# Fitting a helical minibinder to the surface of CheY

A protein surface that mixes oily side chains with charged ones poses an awkward chemical problem. Covering the oily parts releases water and is generally favorable, but covering a charge or a polar backbone group is costly unless the binder supplies a suitable partner. The target here, a putative chemotaxis response regulator receiver protein CheY from Nitrosopumilaceae, spreads such a mixture across helices, strands and loops.

Target sequence: MKIRVMLIDDYHDVTGVISEFLGFNSIDVIAIGRNGKEAVELYKKYSPDVVVMDYLMPQYNGLYGLENIRKINPNAKVIMLTGSVDEKLQDELIAQGASEILPKPSSMNIIMETIKKVSINNSIPLSN

The binder has 63 residues and faces the target with two helices.

Starting design: NRLSPGERSAEEERRRIAFFRRLLPRLEGLIAFLERYAGDDPKQQSALREFEFWRAQAREALA

Modelled complex:
């Protein structure tokens, strides 16, 4: 069974490169969105195993996406990508339930391994 | 597993090299565009750093 991943970043070529790498490694990128609002809409539609989401996006940023995805599914697995070393931002992302926070840039291998790591916990059943 | 560890490693390495050989020209084009046209926009600068990082990874894989 392939891990089903959603990528959220407003820079198309970034998601394109990551998507190509993940597909090459048998990870199924089932949706790509461009802001936090699209992330929420796509999460409802596709129910991915893991979301990889950039923080810095205009209008609806990654914190917006994280907060609202977690309202849909409190056990959602969301990996946040951020270039910020701001401890307050990182604390807020953790408080809102980010599964992991990765720095930008991260290698494509680190992104893939983090996806695999957090996806293992997707076996925990939700309330029936 | 039907393959020995050494055989899997070599096949995996060939596939990895092929991937980076295909990806490298794409990354170089993306970097060249941003180097010419990106200003001080933080998003474009972040993307440039990502592509440069991945270009270095690809170059190392192909060396």
């Amino acid at each position: 069974m392939k891990i089903r991943v959603m990528l959220i970043d407003d820079y198309h070529d970034v998601t394109g490169v990551i998507s190509e790498f993940l597909g090459f490694n048998s990870i199924d990128v089932i949706a790509i969105g461009r802001n936090g609002k699209e992330a929420v809409e796509l999460y409802k539609k596709y129910s991915p195993d893991v979301v990889v989401m950039d923080y810095l996006m205009p209008q609806y940023n990654g914190l917006y996406g994280l907060e609202n995805i977690r309202k849909i599914n409190p056990n959602a697995k969301v990996i946040m990508l951020t270039g910020s070393v701001d401890e307050k931002l990182q604390d807020e992302l953790i408080a809102q339930g980010a599964s992991e926070i990765l720095p930008k840039p991260s290698s494509m291998n680190i992104i893939m391994e983090t996806i695999k790591k957090v996806s293992i916990n997707n076996s925990i059943p939700l309330s029936n | 597993n039907r393959l020995s560890p050494g055989e899997r490693s070599a096949e995996e390495e060939r596939r990895r090299i092929a991937f980076f050989r295909r990806l490298l020209p794409r990354l170089e084009g993306l970097i060249a565009f941003l180097e010419r046209y990106a200003g001080d926009d933080p998003k474009q600068q972040s993307a440039l750093r990502e592509f440069e990082f991945w270009r270095a990874q690809a170059r190392e894989a192909l060396a």

None of these binders has been made or tested, so every structure and binding effect described here is a prediction. Each step applies a substitution to the running best, initially the starting design, and compares the two.

## 1. L34W

Problem: What does L34W, a much larger side chain in binder helix 1, do to the design?

Solution: It underperforms the starting design in silico and is dropped. Leucine only grazes target Y11, whereas tryptophan rests against target K104 and P105, with the binder in a different pose. The large ring may be hard to accommodate in the original arrangement.

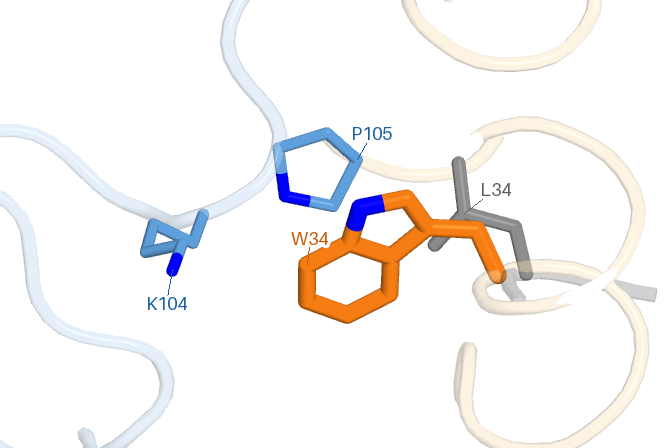
L34W with the old binder laid onto the new pose, showing the old side chain in gray, the new one in orange, and target K104 and P105 in blue. Dashes in these pictures mark polar contacts in a single prediction; a bond that most other predictions lack is treated as absent in the text.

## 2. L27I

Problem: Does L27I, which moves a side-chain branch closer to the backbone of binder helix 1, matter?

Solution: The variant outperforms the starting design in silico and becomes the running best. Both isomers lean on target V17, and elsewhere binder R22 loses its salt bridge to target E20. The contacts offer no clear explanation, though isoleucine may fit the valine more snugly.

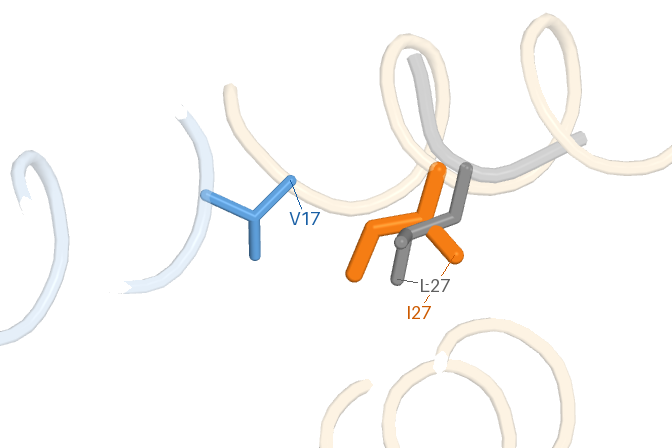
L27I beside target V17.

## 3. S46E

Problem: How does the design respond when S46E adds a negative charge to binder helix 2?

Solution: It performs about as well as the running best in silico, and serine stays. Serine's hydrogen bond to target K104 becomes a salt bridge with side-chain packing. However, the glutamate also lies near target D54, so repulsion may offset the attraction.

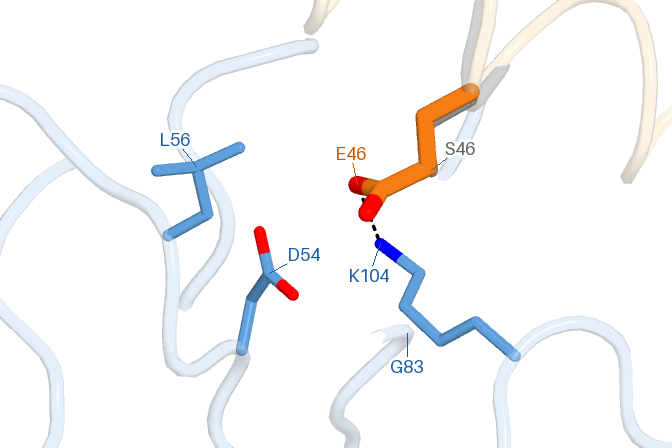
S46E with target D54, L56, G83 and K104.

## 4. I27F

Problem: What follows when I27F puts an aromatic ring in binder helix 1?

Solution: Phenylalanine underperforms in silico, so I27 is retained. The ring still meets target V17, but nearby contacts shift. Binder F19 and F20 gain contact with target M108, while binder L23 loses it and binder Q57 loses its hydrogen bond to that residue's backbone. Binder R22 regains its salt bridge to target E20. The extra bulk may unsettle how the helices sit.

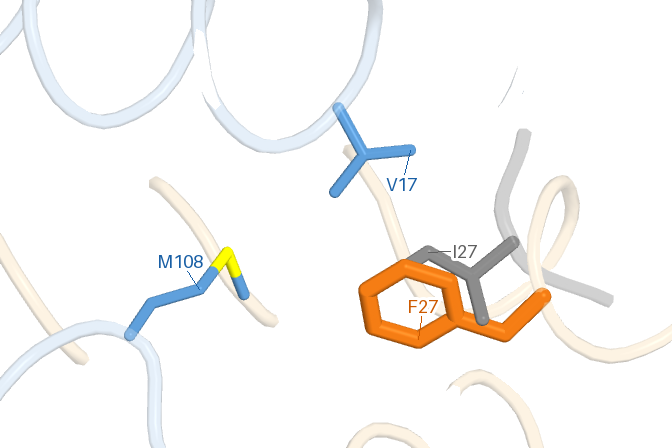
I27F with target V17 and M108.

## 5. R15E

Problem: What is the effect of reversing a charge in binder helix 1 with R15E?

Solution: The computed result is essentially unchanged, and arginine stays. Arginine lies against target F24, which the shorter glutamate only brushes. That contact appears to contribute little.

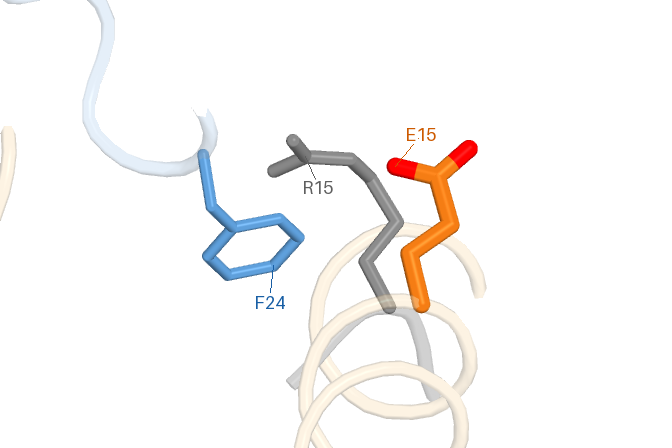
R15E near target F24.

## 6. A47V

Problem: How does A47V, which adds two methyl groups in binder helix 2, fare?

Solution: In silico it underperforms the running best, which keeps alanine. Valine preserves the contact with target Y11 and also reaches target V14. Meanwhile, binder K43, F51 and W54 lose packing against target D10, Y11 and V14, respectively. Branching so close to the backbone may displace these neighbors, and valine is also less suited to a helix than alanine.

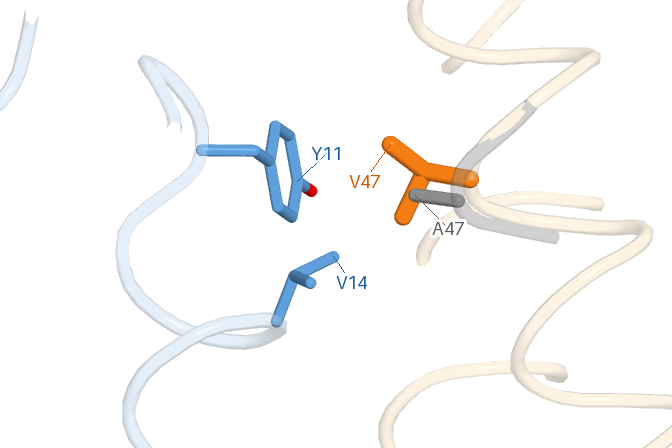
A47V with target Y11 and V14.

## 7. F20L

Problem: What happens when F20L trades a ring for an aliphatic side chain in binder helix 1?

Solution: The two designs roughly tie in silico, and F20 remains. Phenylalanine touches target F21, while leucine finds no lasting partner. Binder W54 also loses contact with target V14, and binder Q57 its hydrogen bond to the backbone of target M108. The contacts do not explain why these losses cost so little.

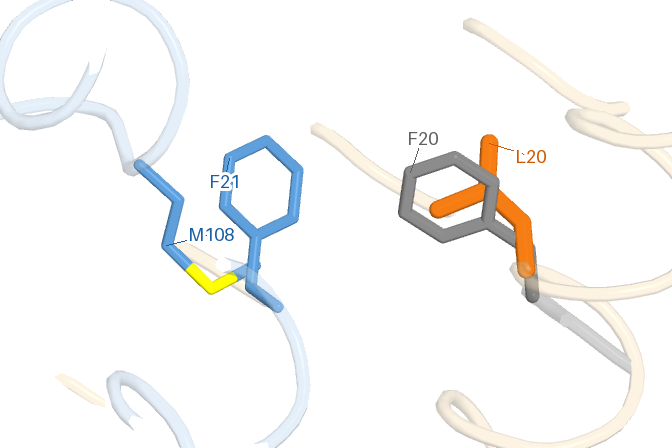
F20L with target F21 and M108.

## 8. F19Y

Problem: How much difference does the hydroxyl added by F19Y make in binder helix 1?

Solution: Tyrosine underperforms by a wide margin in silico and is discarded. Phenylalanine nestles against target E20, F21 and F24, but tyrosine keeps only the aromatic partners. Binder K43 also loses its hydrogen bond to the backbone of target L56. A hydroxyl needs both room and a hydrogen-bond partner, and this spot may lack either.

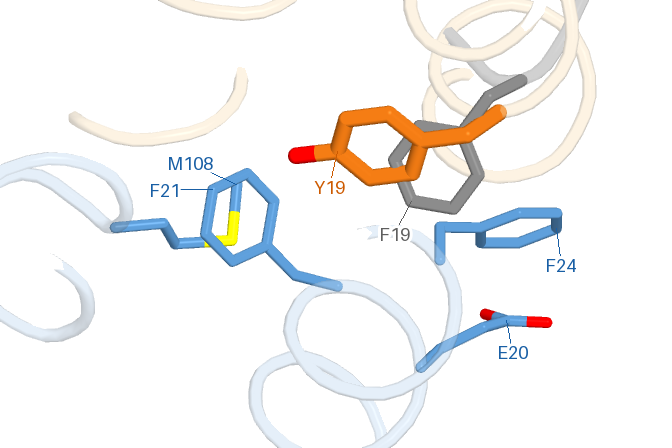
F19Y among target E20, F21, F24 and M108.

## 9. R15F

Problem: What comes of R15F, which replaces a charge in binder helix 1 with a hydrophobic ring?

Solution: The design underperforms heavily in silico, leaving arginine in place. Aromatic rings often associate well, yet this one only skims target F24, the residue that arginine rests against. That small change does not account for so large a drop.

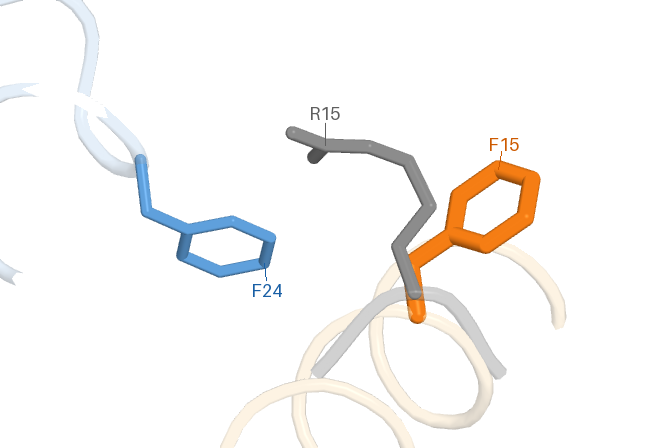
R15F near target F24.

## 10. F53L

Problem: How does F53L, a smaller hydrophobic residue in binder helix 2, compare?

Solution: Leucine outperforms phenylalanine in silico, making L27I+F53L the running best. It covers the same target loop residues, P105, S106 and S107. Alongside it, binder E50 gains contact with target V14, and binder W54 with target S107. Removing the ring plausibly lets the helix settle more closely against the surface.

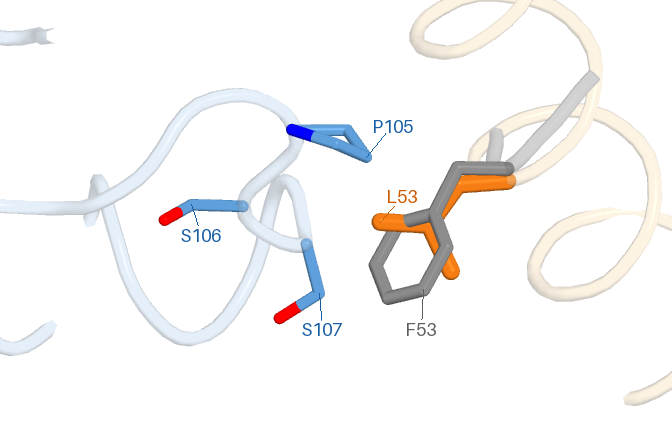
F53L against target P105, S106 and S107.

## 11. S46E

Problem: What does S46E do now that binder helix 2 carries L53?

Solution: It again comes out about level in silico and is not kept. Serine now scarcely reaches target K104, while glutamate lies along it and forms a salt bridge. Target D54 is still close by, so the new charge probably pays a price for its pairing.

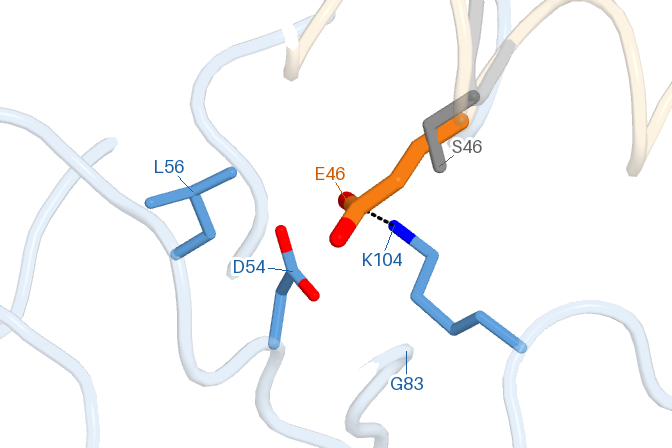
S46E alongside target D54, L56, G83 and K104.

## 12. R15K

Problem: Does the type of positive side chain matter when R15K is made in binder helix 1?

Solution: Lysine roughly matches arginine in silico, and the running best stands. In this design arginine has only glancing contact with target F24, as does lysine. With charge and contact alike, there seems little to separate them.

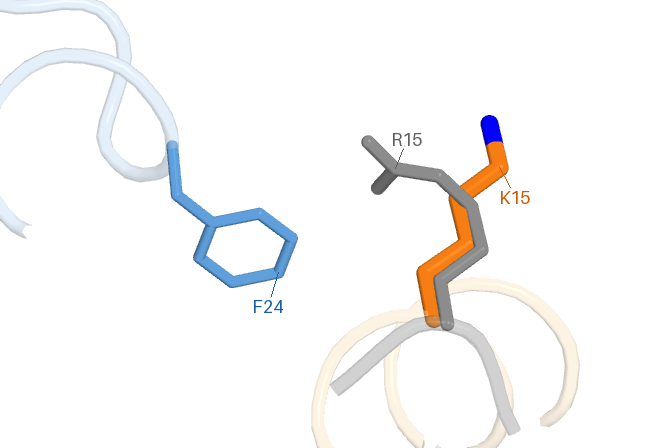
R15K near target F24.

## 13. R15Q

Problem: What if R15Q makes the same binder position polar but neutral?

Solution: There is no appreciable change in silico, so arginine is carried forward. Glutamine, like arginine, just grazes target F24. Positive, negative and neutral polar residues have now fared similarly here, suggesting that charge matters little at this edge of the interface.

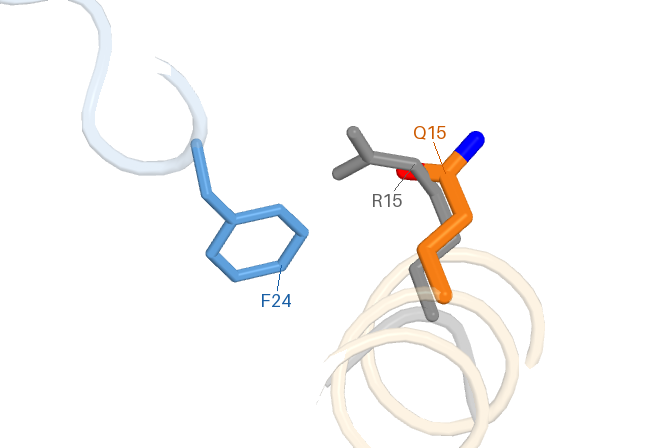
R15Q near target F24.

## 14. A47N

Problem: How does binder helix 2 respond to the small amide introduced by A47N?

Solution: The variant is on a par with the running best in silico, and alanine stays. Asparagine keeps contact with target Y11 and adds target V14, while binder K43 loses the former and binder E50 the latter. This may be an even trade. It also suggests that valine's trouble lies in its shape more than its size.

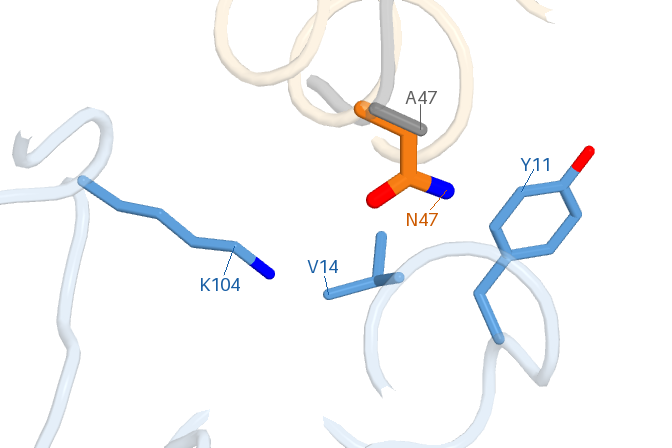
A47N with target Y11, V14 and K104.

## 15. Q57E

Problem: What changes when Q57E turns an amide into a carboxylate in binder helix 2?

Solution: This substitution outperforms the running best in silico and joins L27I+F53L. Glutamine hydrogen-bonds to the backbone of target M108. Glutamate keeps that bond, adds hydrogen bonds to the backbone and side chain of target N109, and fits against target S107, M108 and N109. Here a target loop leads into a helix, and a helix's first turn typically exposes backbone NH groups. A negatively charged acceptor probably suits them especially well.

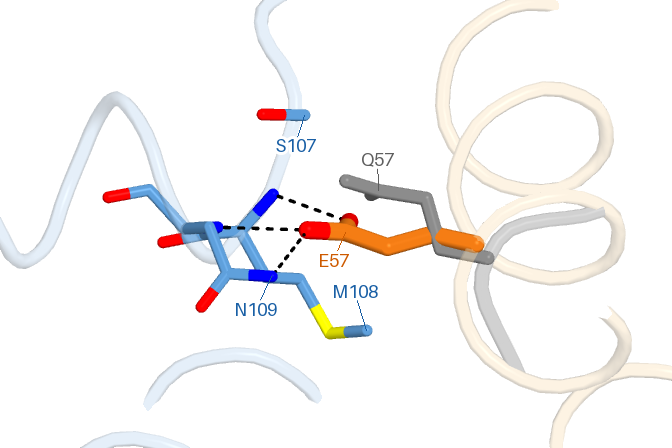
Q57E with target S107, M108 and N109.

## 16. E57L

Problem: How does a nonpolar side chain fare at that binder position, with E57L?

Solution: It underperforms in silico, and glutamate is retained. Leucine touches target F21, M108 and N109, but its side chain cannot form hydrogen bonds. Binder R49 gains contact with target P105, while binder L23 and E50 lose target M108 and V14, respectively. The new packing apparently cannot replace the polar interactions.

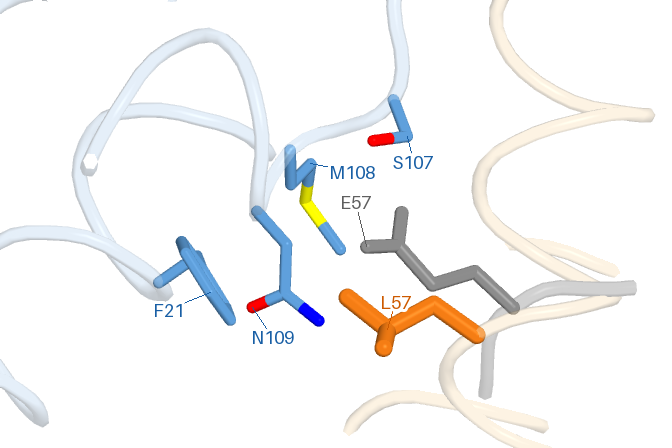
E57L with target F21, S107, M108 and N109.

## 17. R26K

Problem: What does R26K, an exchange of basic residues in binder helix 1, bring?

Solution: The outcome is a near tie in silico, so R26 stays. Both residues form a salt bridge with target E20, and lysine also lies against it. The positive charge may matter more than the group that carries it.

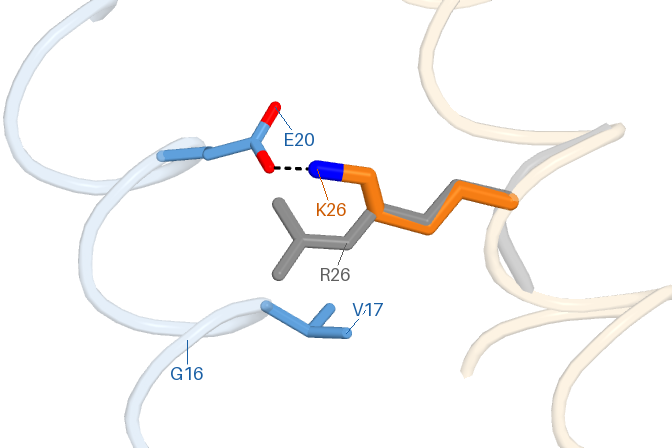
R26K with target G16, V17 and E20.

## 18. F51Y

Problem: What is the result of adding a ring hydroxyl in binder helix 2 through F51Y?

Solution: In silico the variant greatly underperforms, and phenylalanine is kept. Binder F51 spans target Y11, D13, V14 and V17, whereas tyrosine retains only V14. Binder K43 also loses its salt bridge to target D9, and binder E50 its contact with target V14. The hydroxyl may force the ring out of its seat and disturb its neighbors.

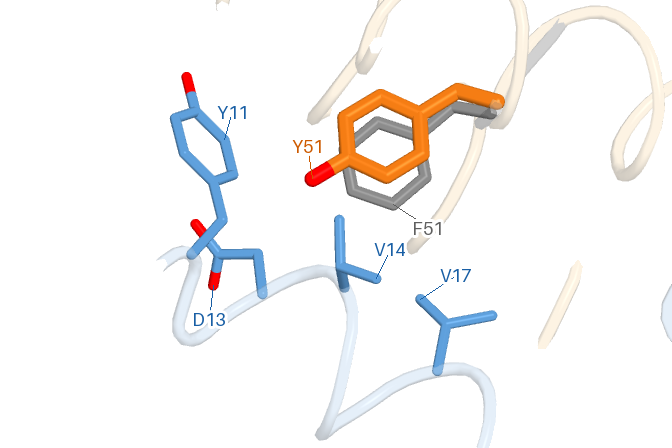
F51Y among target Y11, D13, V14 and V17.

## What this target wants from a binder

The best design overall is L27I+F53L+Q57E. It far outperforms the starting design in silico, and its interface is predicted with confidence.

Final design: NRLSPGERSAEEERRRIAFFRRLLPRIEGLIAFLERYAGDDPKQQSALREFELWRAEAREALA

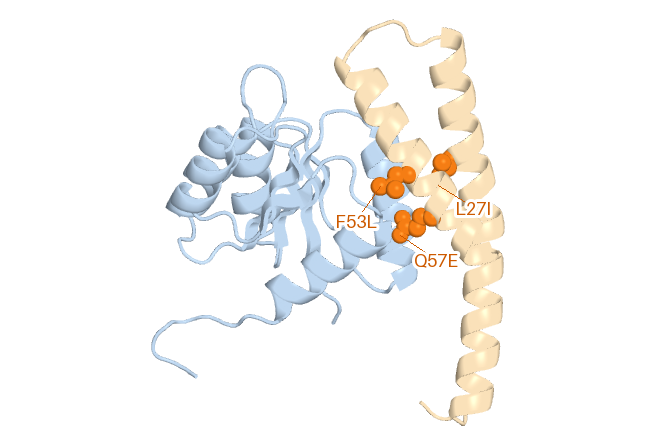
The final complex, with the target in pale blue, the binder in pale orange and the side chains changed by L27I+F53L+Q57E as orange spheres.

The predictions favor a closely fitted hydrophobic center. Binder F19 sits against target F21 and F24, and binder F51 covers the patch around target V14 and V17, with phenylalanine strongly preferred to tyrosine at both positions. Isoleucine does best of the residues tried at binder position 27, and leucine at 53. Binder W54 links target V14 and V17 to the stretch from S106 to M108, although no substitution tests its importance.

Around that center, the predictions favor well-placed polar groups. The clearest case is binder E57, which accepts hydrogen bonds at target M108 and N109. Either arginine or lysine serves at binder position 26, opposite target E20. Binder K43 pairs with target D9, D10 and D54, and binder E50 with target K104, though neither binder residue is varied. Glutamate at binder position 46 brings no predicted gain despite its salt bridge, and position 15 accepts each polar residue tried.

The binder changes that the predictions disfavor are ring hydroxyls at 19 and 51, phenylalanine at 15 and 27, tryptophan at 34, valine at 47, and leucine in place of the hydrogen-bonding glutamate at 57.